# Antibody recognition of a clostridial four-helix bundle protein

The target was a four-helix bundle protein from Clostridium: MSKSILIEKSYQFSLDIVSLYYNMINNNEYTISKQILKSGTSIGANVREANFAESKADFIHKIKIAQKECSETIYWLDIIKDSNRMDYEVKKLHIDSLIIMKILCNTIKSIKLNKNSLP

The starting antibody Fv (each chain numbered sequentially, with heavy-chain residues marked H:, light-chain residues L: and target residues unprefixed) was: VH: EVQLVESGGGLVKPGGSLKLSCAASGFTLYPNLTSWVRQSPEKRLEWVAEVNQIAGYEYYPDTLTGRFTISRDNAKNTLYLEMTSLRSEDTAMYYCASTYNGNEYWGQGTLVTVSA VL: DIVMTQSPSSLAVSVGEKVTMSCRSSQSLYDEDDKESALAWFQQKPGQSPKMLIYWASNRDSGVPDRFTGSGSGTDFTLTISSVQAEDLAVYYCKQDYDNPTFGGGTKLEIK

Modelled complex:
């Protein structure tokens, strides 16, 4: 199968999330770090599973699961960014997660007829 | 204007190969869902290949898997259908189609005849 | 694969008459996210490629005359032409794209 931009970006994002996770546990943050590790690496896992989907509907379902995980990851990154009690550099991860969410949304739109598309 | 123009059809013997081309103008194929659809002499319509390169989405009917490959050349704004191990039941008019801006556009078709 | 069954296979009517044709799917085409059924109707005039008339079961595509009406949801769908015109001579196909796209066998409309 051909690699997609979505596969490449979501895999690299997962690696960056793992790096954030270890930085957080080394500073005694064990709760949010676990949550973001799980949701952040699950994006790429579900994107990979979509490549083995059995049909168009199955493909869309797997991408929607990736969207849910990405949405949760953005939430945790927002918490880390906006919290006065956490001082982790997450700006790149946050930007990348928004890019990945946009690609996930556009992926579903691009394989459906969407009369609400903008120019 | 949005236009799709197919070419590359013709007469071929069973077991042969053909590569069909679909040139797009008035829009770019790359970000859109593109596909090939064939119509048999009995006027039955059948989807035979779809691709969206950004999504990594590429599907074929189970009966055609391994024989037909859809691809694109983005620099030429062209969709291809590579067909191998052709059989008489592959005789059909082959249309290319693409979504764009919420619409679905079809070309005029190119005829493939597989006959001994 | 989702099987699409159209009926009748053909019919002939006079100009000005009302025509109704049906399309049935082997499973529901209703998309919970879009709140629409993923069913389209296509018209193929002699010597031409198919052209979309109706999308999401009931929405007319741009430039399609008001006499064409799509209805139905889930598994049972209908295309109605309220007052047939001579230029409506064509084969009409339903297509689903809820999953991998499949087409009905077509309904041939002839003008007496």
């Amino acid at each position: 199968m051909s690699k997609s931009i979505l596969i490449e970006k979501s895999y690299q994002f997962s690696l960056d999330i793992v790096s954030l996770y270890y930085n957080m546990i080394n500073n005694n943050e064990y709760t949010i770090s676990k949550q973001i590790l799980k949701s952040g690496t699950s994006i790429g896992a579900n994107v990979r599973e979509a490549n083995f989907a059995e049909s168009k509907a199955d493909f869309i379902h797997k991408i929607k699961i990736a969207q849910k995980e990405c949405s949760e990851t953005i939430y945790w990154l927002d918490i880390i960014k906006d919290s006065n009690r956490m001082d982790y550099e997450v700006k790149k991860l946050h930007i990348d997660s928004l890019i990945i969410m946009k690609i996930l949304c556009n992926t579903i739109k691009s394989i459906k007829l969407n009369k609400n598309s903008l120019p | 204007e949005v236009q799709l123009v197919e070419s590359g059809g013709g007469l071929v013997k069973p077991g042969g190969s053909l590569k069909l081309s679909c040139a797009a103008s008035g829009f770019t194929l790359y970000p859109n869902l593109t596909s090939w659809v064939r119509q048999s002499p009995e006027k039955r319509l059948e989807w035979v290949a779809e691709v969206n390169q950004i999504a990594g989405y590429e599907y074929y009917p189970d009966t055609l898997t391994g024989r037909f490959t859809i691809s694109r050349d983005n620099a030429k704004n062209t969709l291809y259908l590579e067909m191998t191990s052709l059989r008489s039941e592959d005789t059909a008019m082959y249309y290319c189609a693409s979504t764009y801006n919420g619409n679905e556009y079809w070309g005029q078709g190119t005829l493939v005849t597989v006959s001994a | 694969d989702i099987v699409m069954t159209q009926s009748p296979s053909s019919l002939a009517v006079s100009v000005g008459e009302k025509v109704t044709m049906s399309c049935r799917s082997s499973q529901s085409l209703y998309d919970e996210d879009d709140k629409e059924s993923a069913l389209a109707w296509f018209q193929q005039k002699p010597g031409q490629s198919p052209k979309m008339l109706i999308y999401w079961a009931s929405n007319r595509d741009s430039g399609v005359p008001d006499r064409f009406t799509g209805s139905g949801s889930g598994t049972d769908f209908t295309l109605t032409i309220s007052s047939v015109q001579a230029e409506d001579l064509a084969v009409y196909y339903c297509k689903q794209d809820y999953d991998n796209p499949t087409f009905g066998g077509g309904t041939k409309l002839e003008i007496k």

All structures and binding effects were predicted by computer rather than measured.

Design 1. The mutations were N to Y at position H:103 and Y to W at position L:55. H:N103 had hydrogen-bonded to K115, and L:Y55 had rested against the same lysine. Predicted affinity fell sharply from that of the starting design. No reliable binding arrangement emerged, so crowding of K115 by the larger rings was only a possibility.

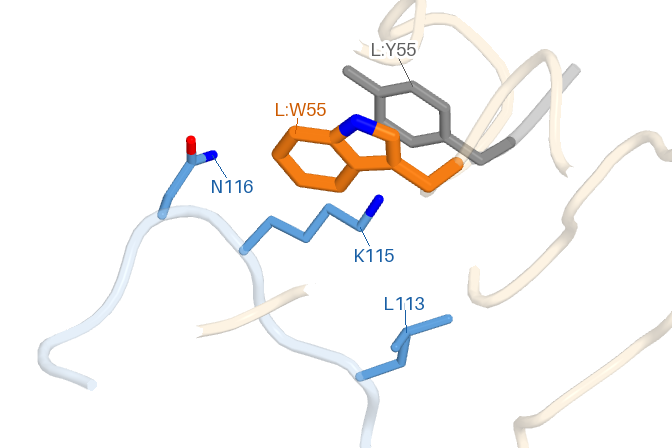
Y to W at L:55 is shown near L113, K115 and N116, with the old side chain gray, the new one orange and target residues blue. Throughout, dashed lines are the polar contacts of just the one model drawn; the text follows the consensus of the predictions, so the two can differ.

Design 2. Y to N at position H:59 was paired with N to Y at position L:100. Both original residues had touched S55, and L:N100 had also hydrogen-bonded to the K56 backbone. Predicted affinity decreased. The new contacts were uncertain, but the ring and the amide did not appear interchangeable around S55.

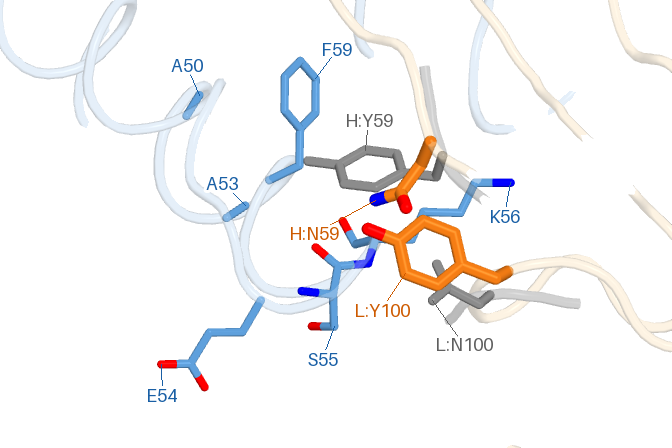
N to Y at L:100 and Y to N at H:59 are shown with A53, S55, K56 and F59.

Design 3. This design combined A to M at position H:55, D to Y at L:34 and Y to F at L:98. H:A55 had lain against T107, L:D34 had formed a salt bridge with K112, and L:Y98 had grazed A57. The result was lower predicted affinity. The antibody could not be placed with confidence, though removing a charge partner of K112 was a plausible cost.

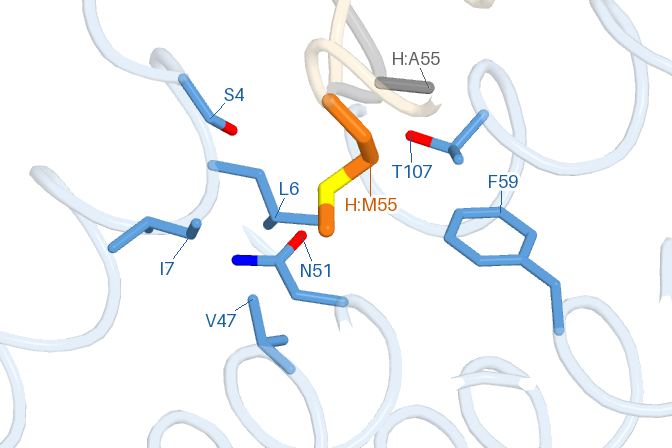
A to M at H:55 is shown with L6, F59 and T107.

Design 4. L to V at position H:33 and A to P at position H:55 altered residues that had contacted I111 and T107, respectively. Predicted affinity declined, and no dependable structure was available to explain it. Valine may have had too little reach, or proline may have constrained the CDR-H2 backbone.

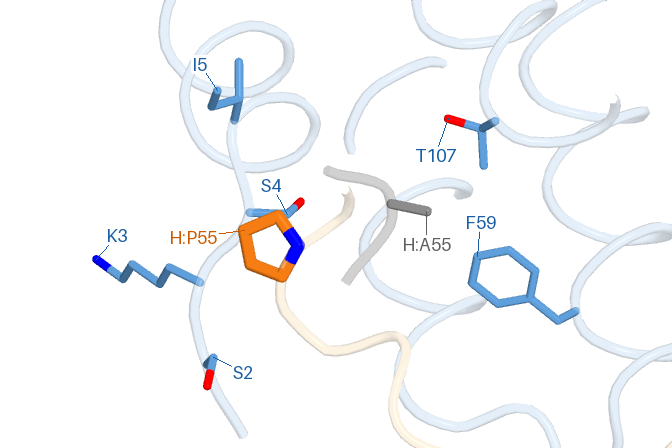
A to P at H:55, overlaid on the earlier design's pose, is shown with S4, F59 and T107.

Design 5. A to S at position H:55, beside T107, accompanied D to W at position L:33, where aspartate had formed a salt bridge with K64. Modelled affinity decreased. The geometry remained uncertain, but tryptophan's inability to balance the lysine's charge may have contributed.

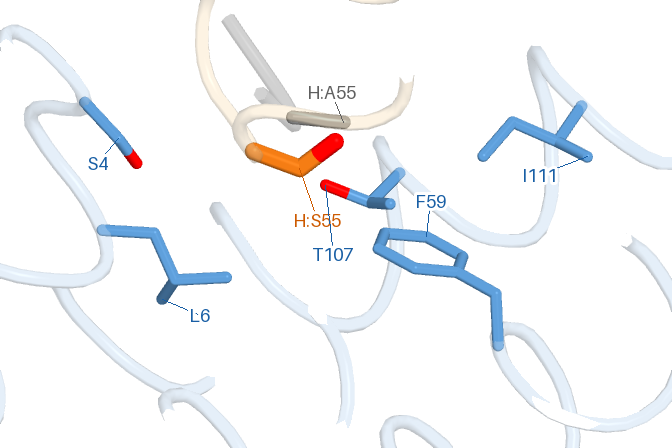
A to S at H:55 is shown with L6, F59, T107 and I111.

Design 6. The mutations were L to A at position H:33, G to P at H:102 and D to W at L:33. The original residues had supplied, in order, packing against I111, a backbone hydrogen bond to K115 and the K64 salt bridge. A large decrease in predicted affinity followed. No trustworthy pose was obtained, and any of those interactions could have suffered, since alanine is short, proline lacks a backbone NH and tryptophan is uncharged.

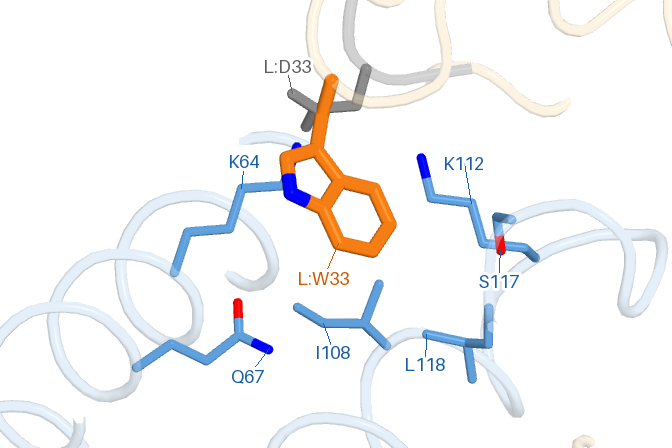
D to W at L:33 is shown with K64, Q67, I108 and K112.

Design 7. Still on the starting sequence, G to D at position H:102 was combined with D to N at position L:97. The glycine backbone had bonded to K115, while L:D97 had only skimmed K56 and L113. Predicted affinity increased, and both mutations were carried forward in the best design so far. H:D102 kept the backbone bond and also packed against K115. L:N97 hydrogen-bonded to K56 and the backbone of I111 and K112, and rested on L113. Unlike a carboxylate, an amide can donate hydrogen bonds to backbone carbonyls, which may have helped, although neither mutation was tested alone.

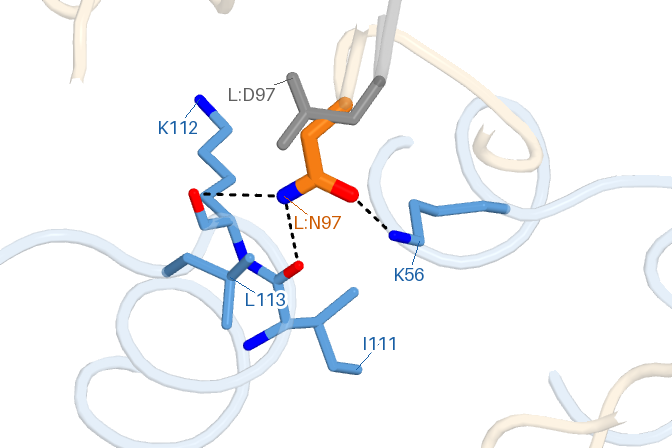
D to N at L:97 is shown with K56, I111, K112 and L113.

Design 8. W to Y at position L:56 came with N to T at position L:97. The tryptophan had packed against and hydrogen-bonded to N114, and the asparagine had linked K56 with I111 through L113. Against the best design so far, predicted affinity dropped steeply. L:Y56 lay on L113 instead, and L:T97 scarcely reached K56. The smaller side chains probably could not sustain the hydrogen-bond network.

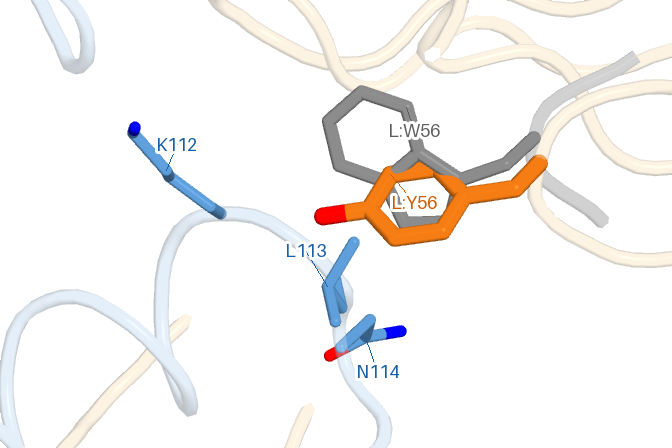
W to Y at L:56 is shown with K112, L113 and N114.

Design 9. This design carried I to Y at position H:54, T to N at H:99 and D to Y at L:34. The H:I54 backbone had bonded to S4, I5 and L6, H:T99 had brushed L113, and L:D34 had paired with K112 and hydrogen-bonded to N114. Predicted affinity decreased greatly. The antibody shifted, with H:Y54 reaching I103, H:N99 grazing N114 and L:Y34 lying against K112 and L113. Losing the salt bridge, along with the hold of L:W56 on N114, may have outweighed the new packing.

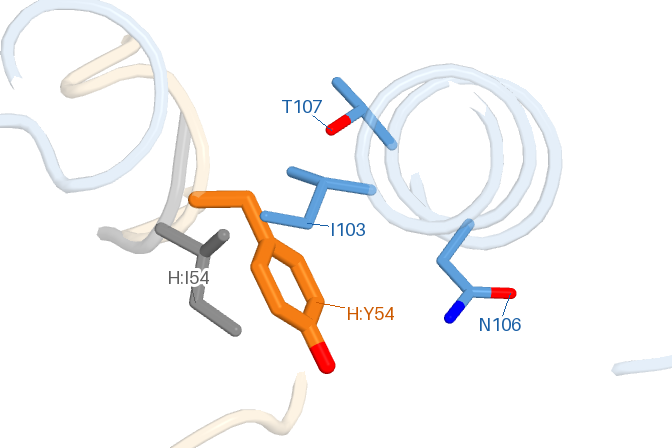
I to Y at H:54 is shown with I103, N106 and T107.

Design 10. I to Y at position H:54 and T to N at H:99 recurred, now with N to L at H:52, where asparagine had hydrogen-bonded to S110. Predicted affinity rose substantially, and all three mutations entered the best design so far. H:L52 packed against T107, S110 and I111. H:Y54 kept the backbone bonds to S4, I5 and L6, covered I103 and T107, and hydrogen-bonded to the backbone of N106 and T107. H:N99 made only glancing contact with L113. Fuller coverage of this partly nonpolar helix face was the likely benefit. The contrast with design 9 could have reflected the new leucine, the retained L:D34 or both.

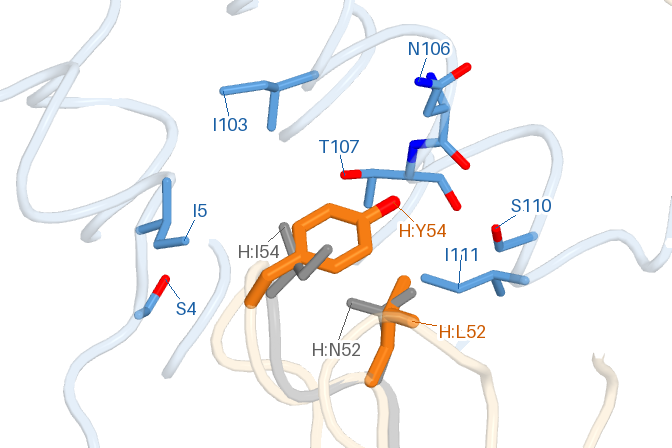
I to Y at H:54 and N to L at H:52 are shown with I103, N106, T107, S110 and I111.

Design 11. Y to F at position L:55 was joined by N to E at position L:97. The tyrosine had contacted K115, and the asparagine had bonded to K56 and the backbone of I111 and K112. Predicted affinity went down. L:F55 touched L113 and K115, while L:E97 formed a salt bridge with K56 but made neither backbone bond. The new charge pair apparently did not repay what was lost.

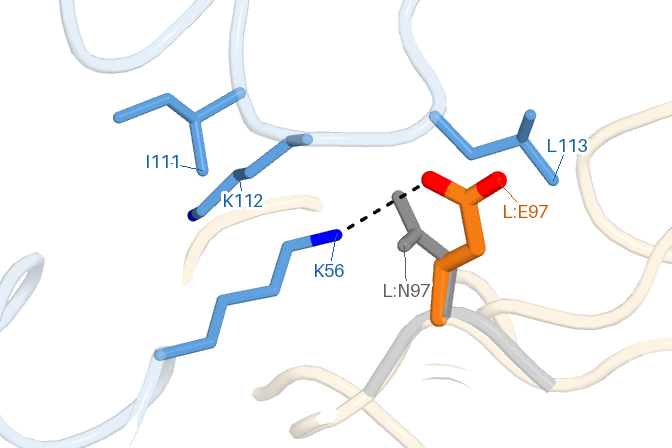
N to E at L:97 is shown with K56, I111, K112 and L113.

Design 12. The mutations were A to V at position H:55, N to D at H:103 and D to Y at L:34. H:A55 had touched T107 and L:D34 had paired with K112, whereas H:N103 no longer had a stable partner. Predicted affinity decreased. H:V55 reached L6, F59 and T107, but neighboring H:Y54 lost its T107 packing and N106 bond while gaining a hydrogen bond to T107. H:D103 found no steady contact, and L:Y34 lay against K112 and N114. Disturbance of H:Y54 and the missing salt bridge were both possible causes.

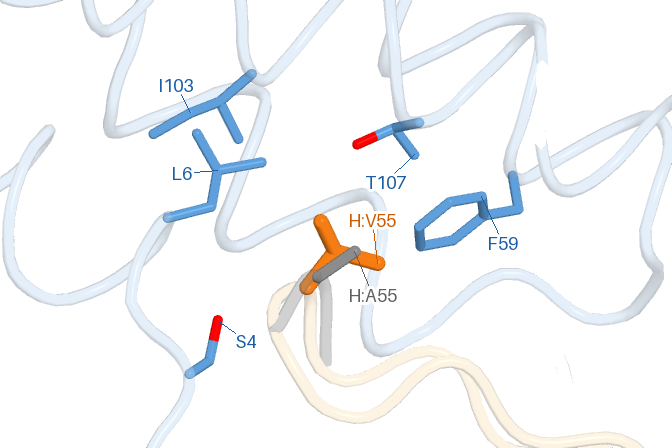
A to V at H:55 is shown with L6, F59, I103 and T107.

Design 13. Three aromatic residues were mutated: Y to N at position H:57, Y to V at H:59 and W to L at L:56. H:Y57 had covered K56, F59 and I111; H:Y59 had engaged A50, A53, S55 and F59; and L:W56 had spanned K112 through N114. The decrease in predicted affinity was large. In a shifted pose, H:N57 hydrogen-bonded to N51, H:V59 hardly met K56 and L:L56 rested on L113. The smaller residues probably could not replace the rings' broad contact surfaces.

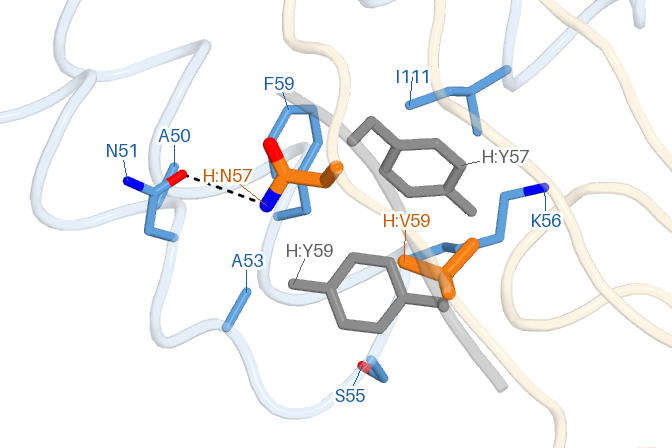
Y to V at H:59 and Y to N at H:57 are shown with N51, A53, K56, F59 and I111.

Design 14. G to N at position H:56 was paired with Y to I at position H:57. The glycine had lightly touched S4, N51 and F59, and the tyrosine had lain across K56, F59 and I111. Predicted affinity fell markedly. Without a reliable complex, crowding at the glycine site and loss of aromatic packing remained conjectures.

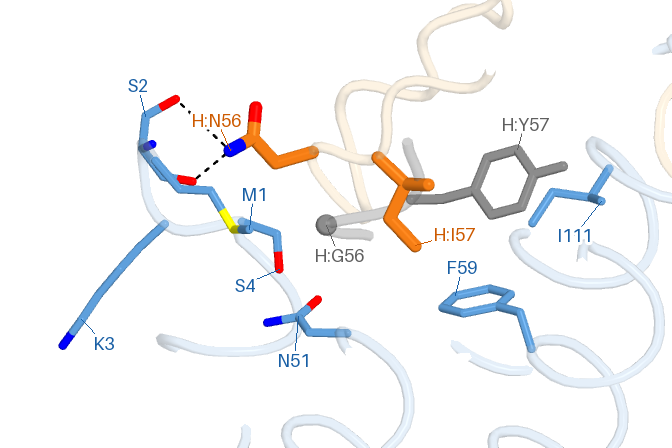
Y to I at H:57 and G to N at H:56 are shown with S4, N51, F59 and I111.

Design 15. L to D at position H:52 and Y to H at position H:54 replaced the pair that had covered I103, T107, S110 and I111. Predicted affinity was much lower. H:D52 made only marginal contact, and H:H54 kept backbone bonds to S4 and L6 but lost the packing on I103 and T107. A carboxylate and a smaller, more polar ring seemed poorly matched to this surface.

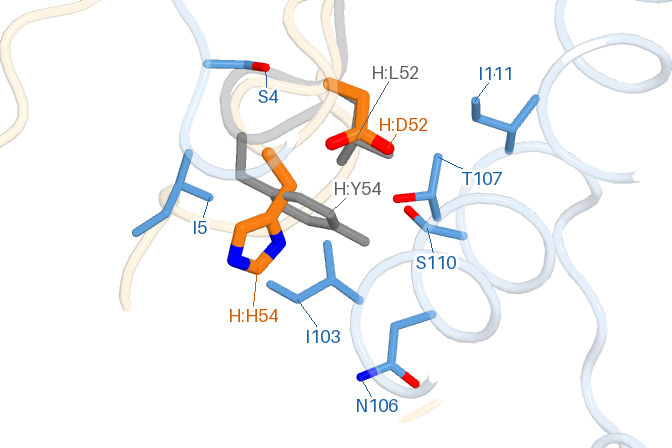
Y to H at H:54 and L to D at H:52 are shown with I103, T107, S110 and I111.

Design 16. This design combined Y to W at position H:54, G to F at H:56 and W to F at L:56. The tyrosine had engaged I103, N106 and T107, the glycine had skirted S4, N51 and F59, and the tryptophan had hydrogen-bonded to N114 and the L113 backbone. Predicted affinity decreased sharply. H:W54 packed against I5 and N106 and bonded to T107 but left I103, while H:F56 met I7 and N51. L:F56, lacking the indole NH, merely rested on N114. The added bulk apparently did not make up for the lost interactions.

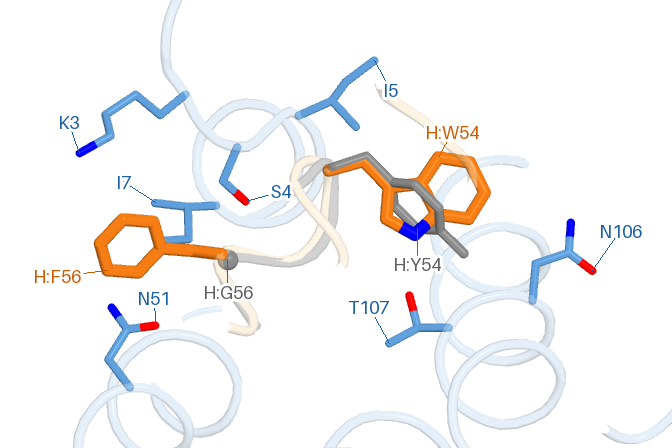
Y to W at H:54 and G to F at H:56 are shown with I5, I7, N51, N106 and T107.

Design 10 was the best overall, with predicted affinity far above the start. It carried N to L at H:52, I to Y at H:54, T to N at H:99, G to D at H:102 and D to N at L:97.

Its sequence was: VH: EVQLVESGGGLVKPGGSLKLSCAASGFTLYPNLTSWVRQSPEKRLEWVAEVLQYAGYEYYPDTLTGRFTISRDNAKNTLYLEMTSLRSEDTAMYYCASNYNDNEYWGQGTLVTVSA VL: DIVMTQSPSSLAVSVGEKVTMSCRSSQSLYDEDDKESALAWFQQKPGQSPKMLIYWASNRDSGVPDRFTGSGSGTDFTLTISSVQAEDLAVYYCKQNYDNPTFGGGTKLEIK

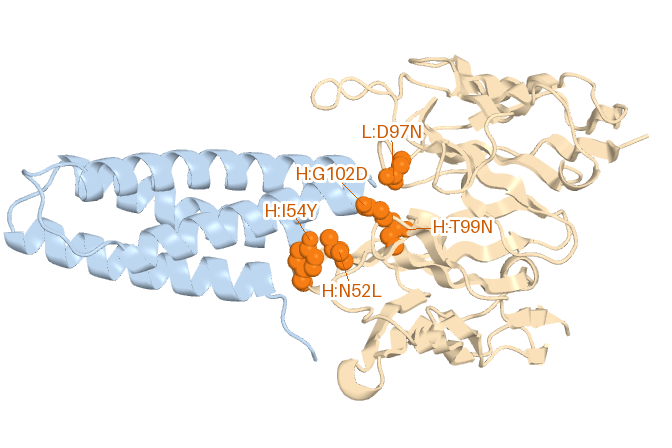
The final complex is shown with the target pale blue, the antibody pale orange and the mutated side chains as orange spheres.

For this target, the predictions favored nonpolar and aromatic coverage by CDR-H2: leucine at H:52 and tyrosine at H:54 along the helix from I103 to I111, and tyrosines at H:57 and H:59 around F59. Between them, small residues were preferred, alanine at H:55 and glycine at H:56. The favored hydrogen-bonding partners were an amide at L:97 for the I111 and K112 backbone, tryptophan at L:56 for L113 and N114, and L:D99 and L:N100 for S55 through A57. Acidic residues met the target's lysines, with H:E50 at K56, L:D33 at K64, L:D31 and L:D34 at K112, and L:D61 and H:D102 at K115.

The predictions disfavored designs that put aromatic residues in place of L:D33 or L:D34, shrank the contacting rings, enlarged H:55 or H:56, or placed a negative charge at H:52 or L:97. Because mutations always came in groups, these preferences for single positions remained inferences.